Client: The target is the helicase ATP-binding domain of PRP5, a pre-mRNA-processing RNA helicase from Cryptococcus neoformans. Where does this 73-residue minibinder sit on it?

Target sequence: IPAIMSGRDVIGIAKTGSGKTVAFLLPMLRHVRDQRPVSGSEGPIAVVMSPTRELASQIYKECQPFLKVLNIRASCCVGGSSISEDIAAMKKGAEVVICTPGRMIDLLTANNGRVTNVRRTTYIVMDEADRMFDMGFEPQVMKIINNVRPSAQKVLFSATFPKTMESLARRILVKPLEI

Starting binder: GEAERRKDLEYMQTRLILLIRLIKEIIQKVKAILRNSDKGDHKQRAKDRKLLRSSKRMKANLFAKLADVERQL

Folding the sequences together gives this model.
């Protein structure tokens, strides 16, 4: 929590099931509250990437009570469900997207890029990053990050930090604080 | 060095104050929801009480972190 509050990019070395949602939640809510709501043509302010539908759904459920109290719209965009529902949610407007990388790429490319984008995104979370890369999601994660403004705050959580992960984090994160 | 570390701490202090303001707002909104809710809706009221407890815990943690940051300044 403290490092994420600084506004700098963050590396969190955390084991699975450690309650990481609490660590990124309040800073995420602040990013959204500091900006005007998204219109139907705009993409999200915050993106949370997770390796599996189950983890993304769990994060979504944990965030929802806080989001509802603050009237913040969120969508859980995961594979295995109808993409048309996710497209409808994007067109209606969602300040927060919690997703798997593959489904997010599908949404960013849908209808020749007219469904959503990451132009308004100022906060991005990569949860269980080592697992996402082990599952082969690195290209999708990198595509998303390369389309987000460089000034966006990037938060990376990973249980392991081998040399390949260290190299990738160095390319993605700017002067990160490690927790 | 020390100048960069102090700058990071001052930045963190400012952001912690803003997050405390936000969690206080959330707590007030949840209290209002509970005050105005249908008392027979036990399931929803239980969820709202759980949210209130979690929010109060978050507030306490933020104050503890703010005190820690201020000790380091």
């Amino acid at each position: 929590i403290p490092a994420i509050m600084s506004g700098r990019d963050v590396i969190g070395i955390a084991k699975t099931g450690s309650g990481k949602t609490v660590a990124f939640l309040l800073p995420m809510l602040r990013h959204v509250r500091d900006q005007r709501p998204v219109s139907g043509s705009e993409g999200p302010i915050a993106v949370v990437m997770s390796p599996t539908r189950e983890l993304a759904s769990q994060i979504y459920k944990e965030c929802q009570p806080f989001l509802k109290v603050l009237n913040i719209r969120a969508s859980c965009c995961v594979g295995g469900s109808s993409i048309s529902e996710d497209i409808a949610a994007m067109k209606k407007g969602a300040e927060v997207v919690i997703c798997t990388p593959g489904r997010m790429i599908d949404l960013l490319t849908a209808n020749n890029g007219r469904v959503t984008n990451v132009r308004r995104t100022t906060y991005i979370v990569m949860d269980e990053a080592d697992r996402m890369f082990d599952m082969g999601f690195e290209p999708q994660v990198m595509k998303i990050i390369n389309n987000v403004r460089p000034s966006a705050q990037k938060v990376l959580f990973s249980a392991t930090f081998p040399k390949t992960m260290e190299s990738l984090a160095r390319r993605i994160l700017v002067k990160p604080l490690e927790i | 060095g020390e100048a960069e570390r102090r700058k990071d701490l001052e930045y963190m202090q400012t952001r912690l104050i803003l997050l405390i303001r936000l969690i206080k707002e959330i707590i007030q909104k949840v209290k209002a929801i509970l005050r105005n809710s249908d008392k027979g809706d036990h399931k929803q009221r239980a969820k709202d009480r759980k949210l209130l407890r979690s929010s109060k815990r978050m507030k306490a943690n933020l104050f503890a972190k703010l005190a820690d940051v201020e000790r380091q300044l």

Consultant: Its two helices cover a hydrophobic patch that includes target M5, L26, L29, F66, V69 and L70, bordered by R8, R30 and R33. Every structure and outcome here is predicted by a model, with no binding measured.

Client: In the first round, do the binder swaps L18E and L19M reduce binding to the target?

Consultant: Yes, predicted binding falls sharply. On helix 1, E18 stays against target R30 and adds a salt bridge. M19 keeps leucine's contacts with target M5, L26 and R30 but loses P27, while binder L22 loses R30. The new charge pair apparently cannot offset the altered packing, so the start remains the current lead.

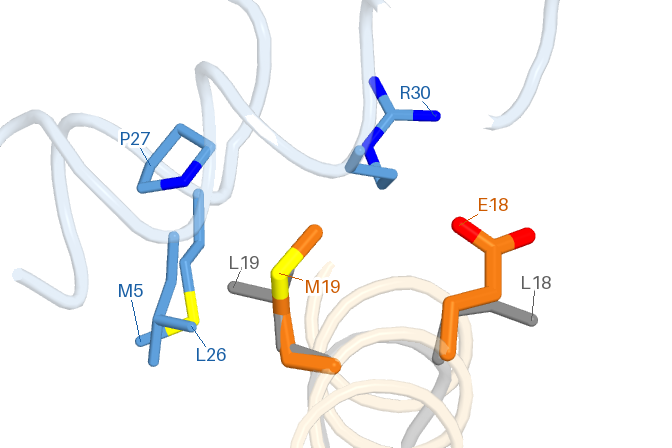
L18E and L19M beside target M5, L26, P27 and R30, with old side chains gray, new ones orange and target residues blue. Each close-up shows one of several predicted models, with close polar atoms joined by dashes; the text counts only contacts that most of the models share.

Client: Would R15K with K65I disrupt binding?

Consultant: Yes, severely, according to the model. Binder R15 on helix 1 rests against target M5, and K65 on helix 2 against target P2. With both swapped, the binder cannot be placed reliably, leaving no new contacts to explain the loss.

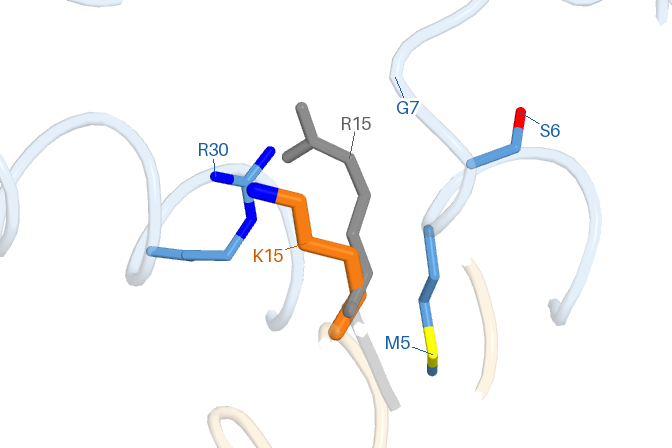
R15K with target M5, S6, G7 and R30.

Client: What verdict would you give R15M plus L51Y?

Consultant: Unfavourable; predicted binding goes far down, and the docking becomes uncertain. Methionine removes the charge beside target M5, while tyrosine replaces a helix 2 leucine lying against target P65 and F66. The ring may be too bulky there, but neither swap is tested alone.

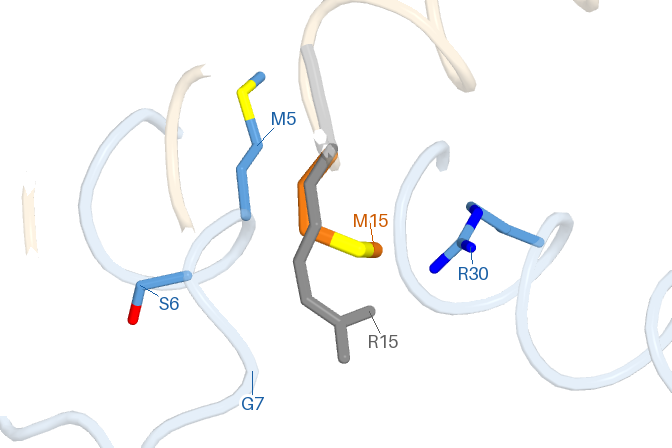
R15M laid onto the earlier design's pose, near target M5, S6, G7 and R30.

Client: Tell me whether R15E with S54K leaves binding better or worse than the current lead.

Consultant: Better, in the prediction. Binder position 15 trades contact with target M5 for a salt bridge to R30, plausibly a better match than two arginines near each other. On helix 2, the longer K54 lies against target F66, which serine only grazes. Binder M12 gains target S6, though binder L19, L22 and K29 shed some packing. Both swaps carry forward and share the credit.

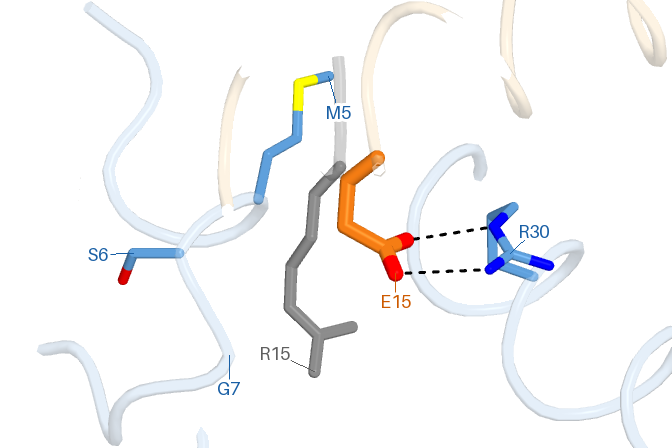
R15E with target M5, S6, G7 and R30.

Client: Do E25F and K29F reduce binding?

Consultant: Yes, a large drop is predicted, with no dependable bound arrangement. In the current lead, these helix 1 residues form a salt bridge to target R33 and touch target V69, respectively. Phenylalanine cannot keep that bridge, and two rings may crowd the site.

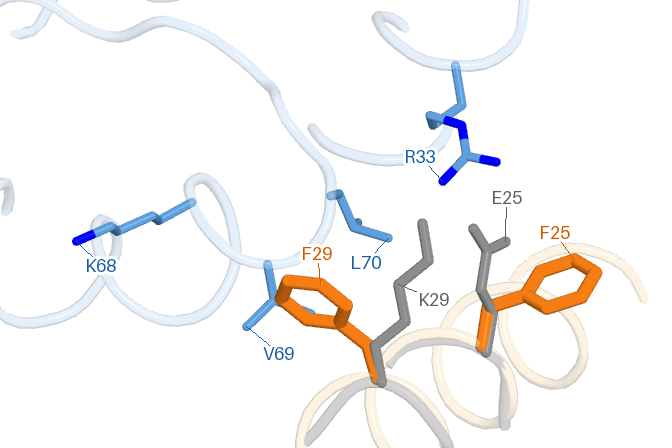
E25F and K29F laid onto the earlier design's pose, near target R33, V69 and L70.

Client: Would E15D with E25P disrupt binding?

Consultant: Yes, modelled binding is badly disrupted, and the binder's placement is unclear. Both glutamates form salt bridges, to target R30 and R33. Aspartate keeps the charge with less reach, while proline removes it and tends to break helices. Either could contribute.

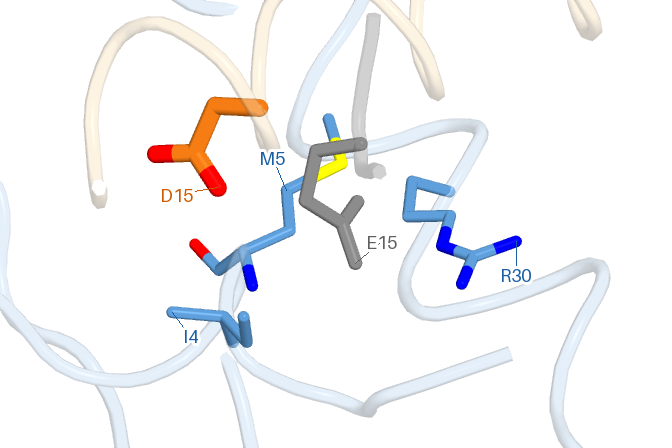
E15D with target I4, M5 and R30.

Client: What is your verdict on L22K plus K65R?

Consultant: Unfavourable; expected binding drops steeply, and no trustworthy complex emerges. Binder L22, midway along helix 1, nestles against target L29, R33 and L70, where burying a positive charge is probably costly. K65R, beside target P2, is chemically milder, though its share is unknown.

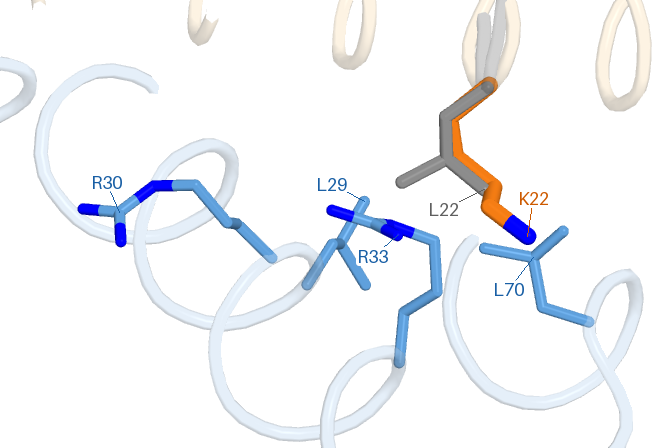
L22K with target L29, R30, R33 and L70.

Client: Tell me whether Y11I with M12L binds better or worse than the current lead.

Consultant: Neither; predicted binding looks about equal. Early in helix 1, Y11 touches target M5, S6 and G7, and M12 touches target I1 and S6. Their replacements merely brush S6 and P2, respectively. Binder K29 gains target L70, while binder L62 loses target L26. The lost packing seems dispensable, and the current lead stands.

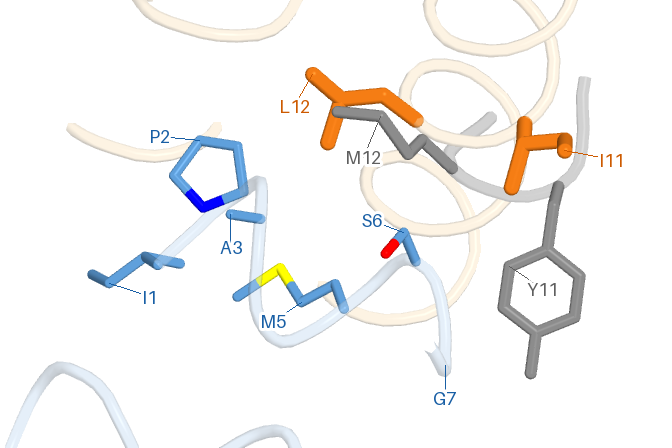
Y11I and M12L with target I1, P2, M5, S6 and G7.

Client: Does L18E with A46K reduce binding?

Consultant: No, computed binding holds, though neither swap is kept. Binder E18 leans on target R30 as leucine does, without a salt bridge this time, and position 46 on helix 2 has no lasting target contact either way. This points toward L19M as the trouble in the first round, although the backgrounds differ.

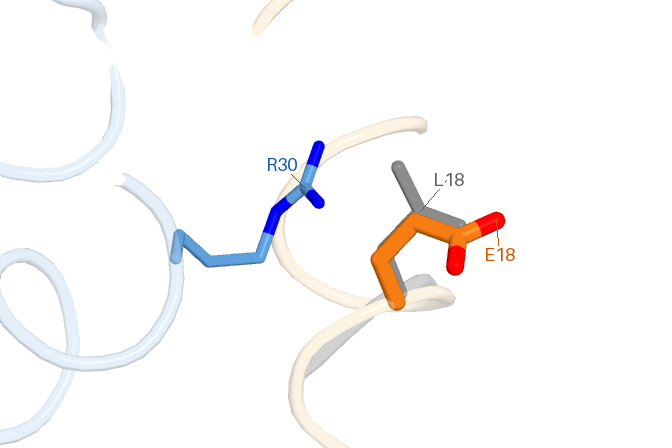
L18E with target R30.

Client: Would D8A with I26L disrupt binding?

Consultant: Yes, it is predicted to weaken. On helix 1, alanine gives up D8's salt bridge to target R8, and binder Y11 loses target M5. The new leucine keeps isoleucine's contacts with target F66 and L70 and adds V69. The missing bridge is a likely cause, but leucine's different shape could also matter.

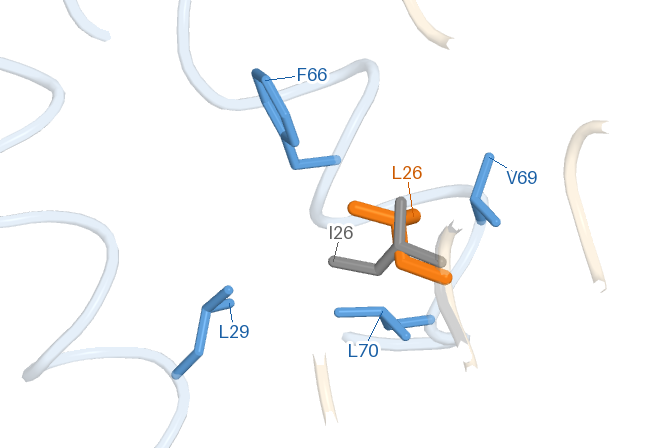
I26L with target L29, F66, V69 and L70.

Client: What verdict would you give K65Y plus D68E?

Consultant: Neutral; modelled binding is flat. Near the end of helix 2, tyrosine meets target P2 as lysine does, and E68 loses aspartate's faint contact with target I1. Binder L16 also lets go of target M5. This edge appears tolerant, and the current lead is unchanged.

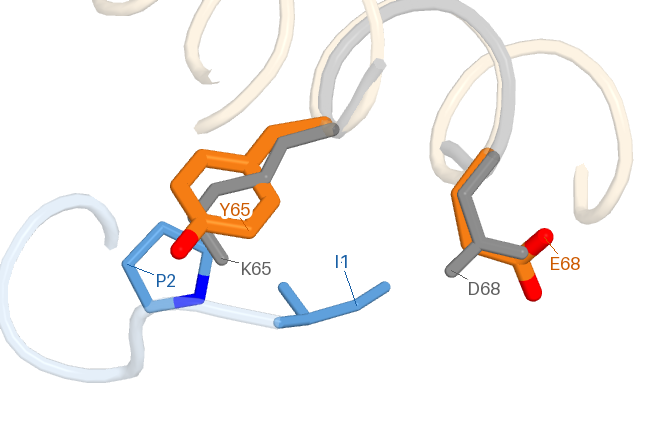
K65Y and D68E with target I1 and P2.

Client: Tell me whether L51E with K54E leaves binding better or worse.

Consultant: Far worse, by prediction, with no settled binding position. Binder L51 covers target P65 and F66, and K54 also lies against F66. Two carboxylates probably suit this nonpolar surface poorly, since they resist giving up their surrounding water.

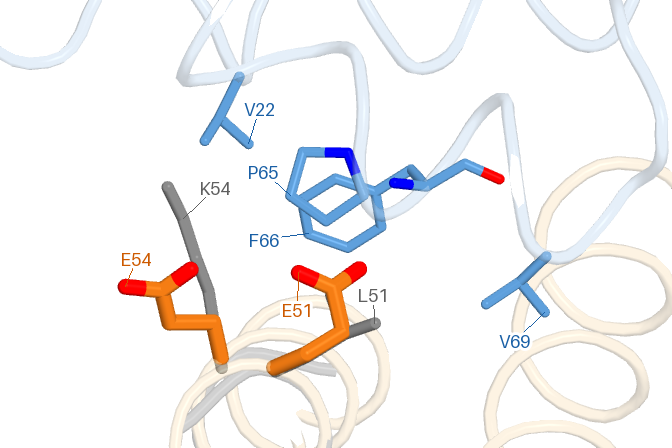
L51E and K54E laid onto the earlier design's pose, near target V22, P65, F66 and V69.

Client: Do Y11Q and L22W reduce binding?

Consultant: Yes, greatly, in the model. Binder Q11 loses tyrosine's contacts with target M5, S6 and G7 and only skims R30. W22 keeps target L29 and R33 but exchanges L70 for R30, while binder M12, L16 and L18 lose packing. Since position 11 tolerates isoleucine, an oversized tryptophan is the likelier cause, though glutamine may contribute.

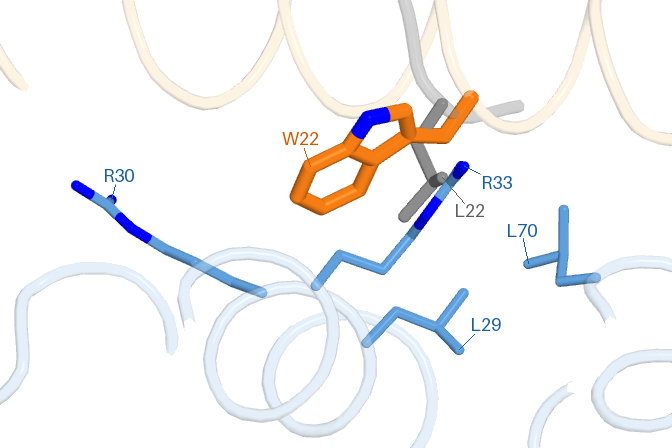
L22W with target L29, R30, R33 and L70.

Client: Would K7E with L19N disrupt binding?

Consultant: No, it greatly enhances predicted binding. On helix 1, L19 touches target M5, L26 and R30, whereas N19 keeps L26 and hydrogen-bonds to R30. Binder E7 just reaches target R8, where lysine makes no stable contact. Binder Y11 leaves target M5 and S6 for R8, hydrogen-bonding to its backbone, while binder D8 gains target L177 and M12 loses target S6. Both swaps plausibly complement the target's arginines, and they carry forward together with their effects unseparated.

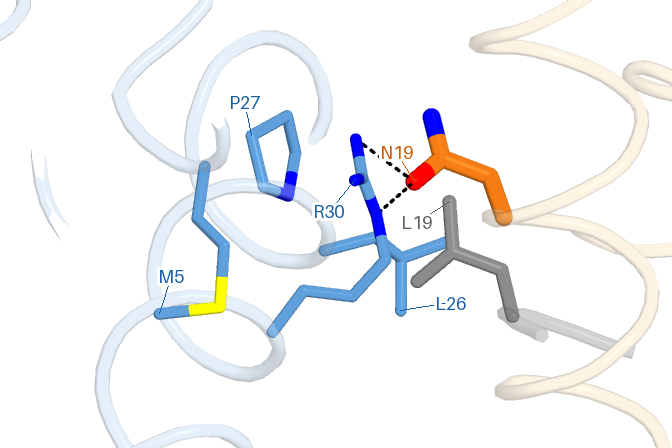
L19N with target M5, L26, P27 and R30.

Client: What is your verdict on L18F plus I23Y?

Consultant: Unfavourable; computed binding falls far below the current lead, and the docking is unreliable. On helix 1, L18 lies against target R30 and I23 against target L26. Aromatic rings may not fit where these smaller side chains do.

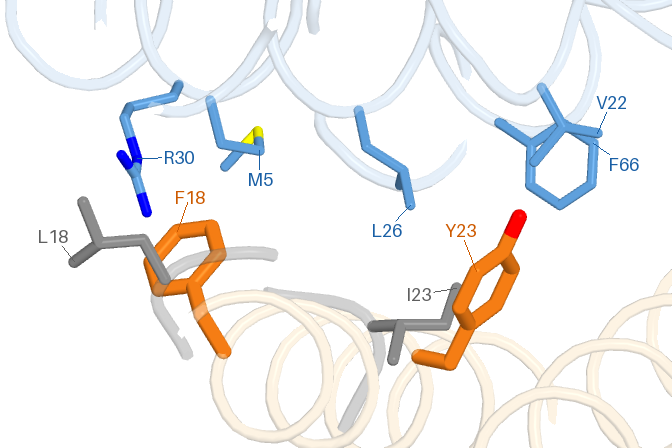
L18F and I23Y with target M5, V22, L26, R30 and F66.

Client: Tell me whether E25D with I26W binds better or worse than the current lead.

Consultant: Much worse, the model predicts. The shorter D25 loses the salt bridge to target R33. Binder W26 adds target P65 and V69 to isoleucine's F66 and L70, but binder K54 loses F66. Tryptophan may be displacing a neighbour, so touching more of the target need not mean fitting better.

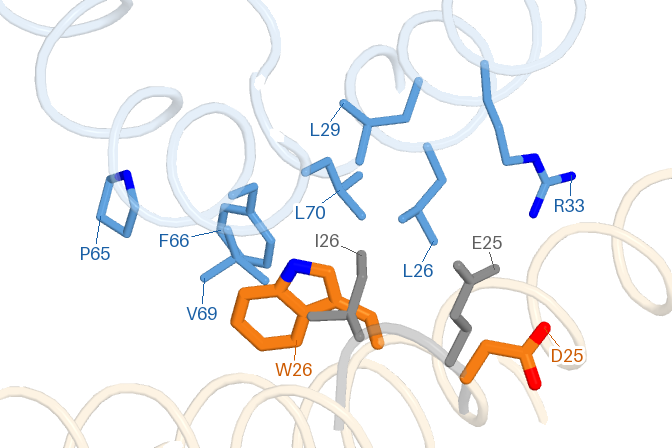
E25D and I26W with target R33, P65, F66, V69 and L70.

Client: Does Y11M with F63K reduce binding?

Consultant: No, predicted binding holds. Binder M11 stays against target R8 but loses G7, L177 and the backbone hydrogen bond. Position 63 on helix 2 has no persistent target contact either way. A new salt bridge from binder E7 to target K175 may compensate, and neither swap is kept.

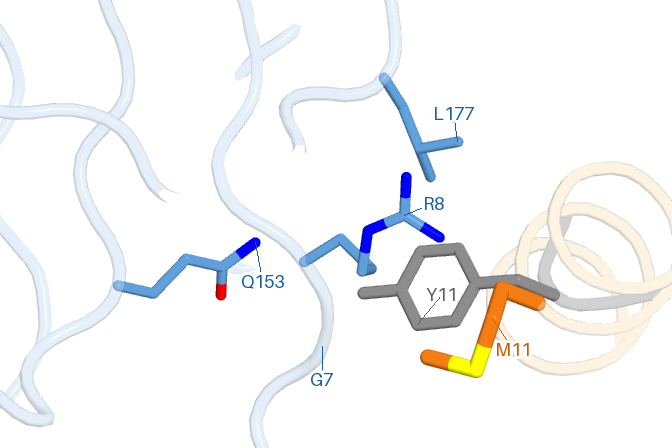
Y11M with target G7, R8, Q153 and L177.

Client: Which variant ranks highest overall?

Consultant: The one carrying K7E, R15E, L19N and S54K. It is predicted to bind far better than the start, with a confidently modelled interface.

Its sequence: GEAERREDLEYMQTELILNIRLIKEIIQKVKAILRNSDKGDHKQRAKDRKLLRKSKRMKANLFAKLADVERQL

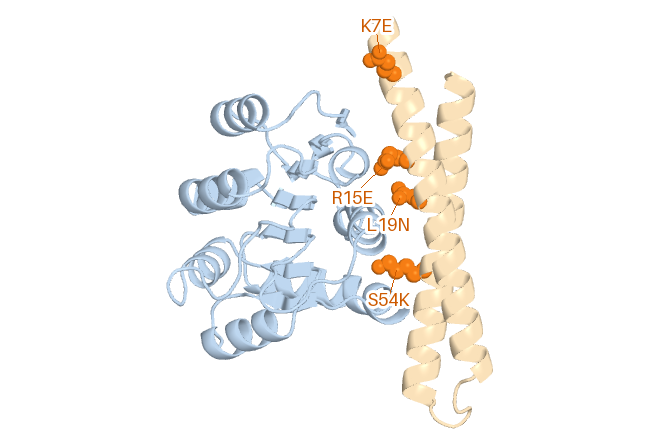
The final complex, with the target pale blue, the binder pale orange and side chains that differ from the start as orange spheres.

Client: What does this target want from a binder?

Consultant: The predictions favour a hydrophobic centre of moderately sized side chains. Binder L22, I23, I26, V30, L51 and M58 cover the patch around target L26, L29, F66, V69 and L70, flanked by the long side chains of binder K29 and K54.

Around that centre, they favour acidic or polar partners for the target's arginines: binder D8, with E7 nearby, for R8; E15 and N19 for R30; and E25 for R33. Glutamate's reach appears useful at 15 and 25. Binder positions 11, 12, 46, 63, 65 and 68 tolerate at least some change.

They disfavour variants with charges at binder 22 or 51, large rings at 22, 23, 26 or 51, or the acids at 8, 15 and 25 removed or shortened. Because the swaps come in pairs, each of these preferences is an inference.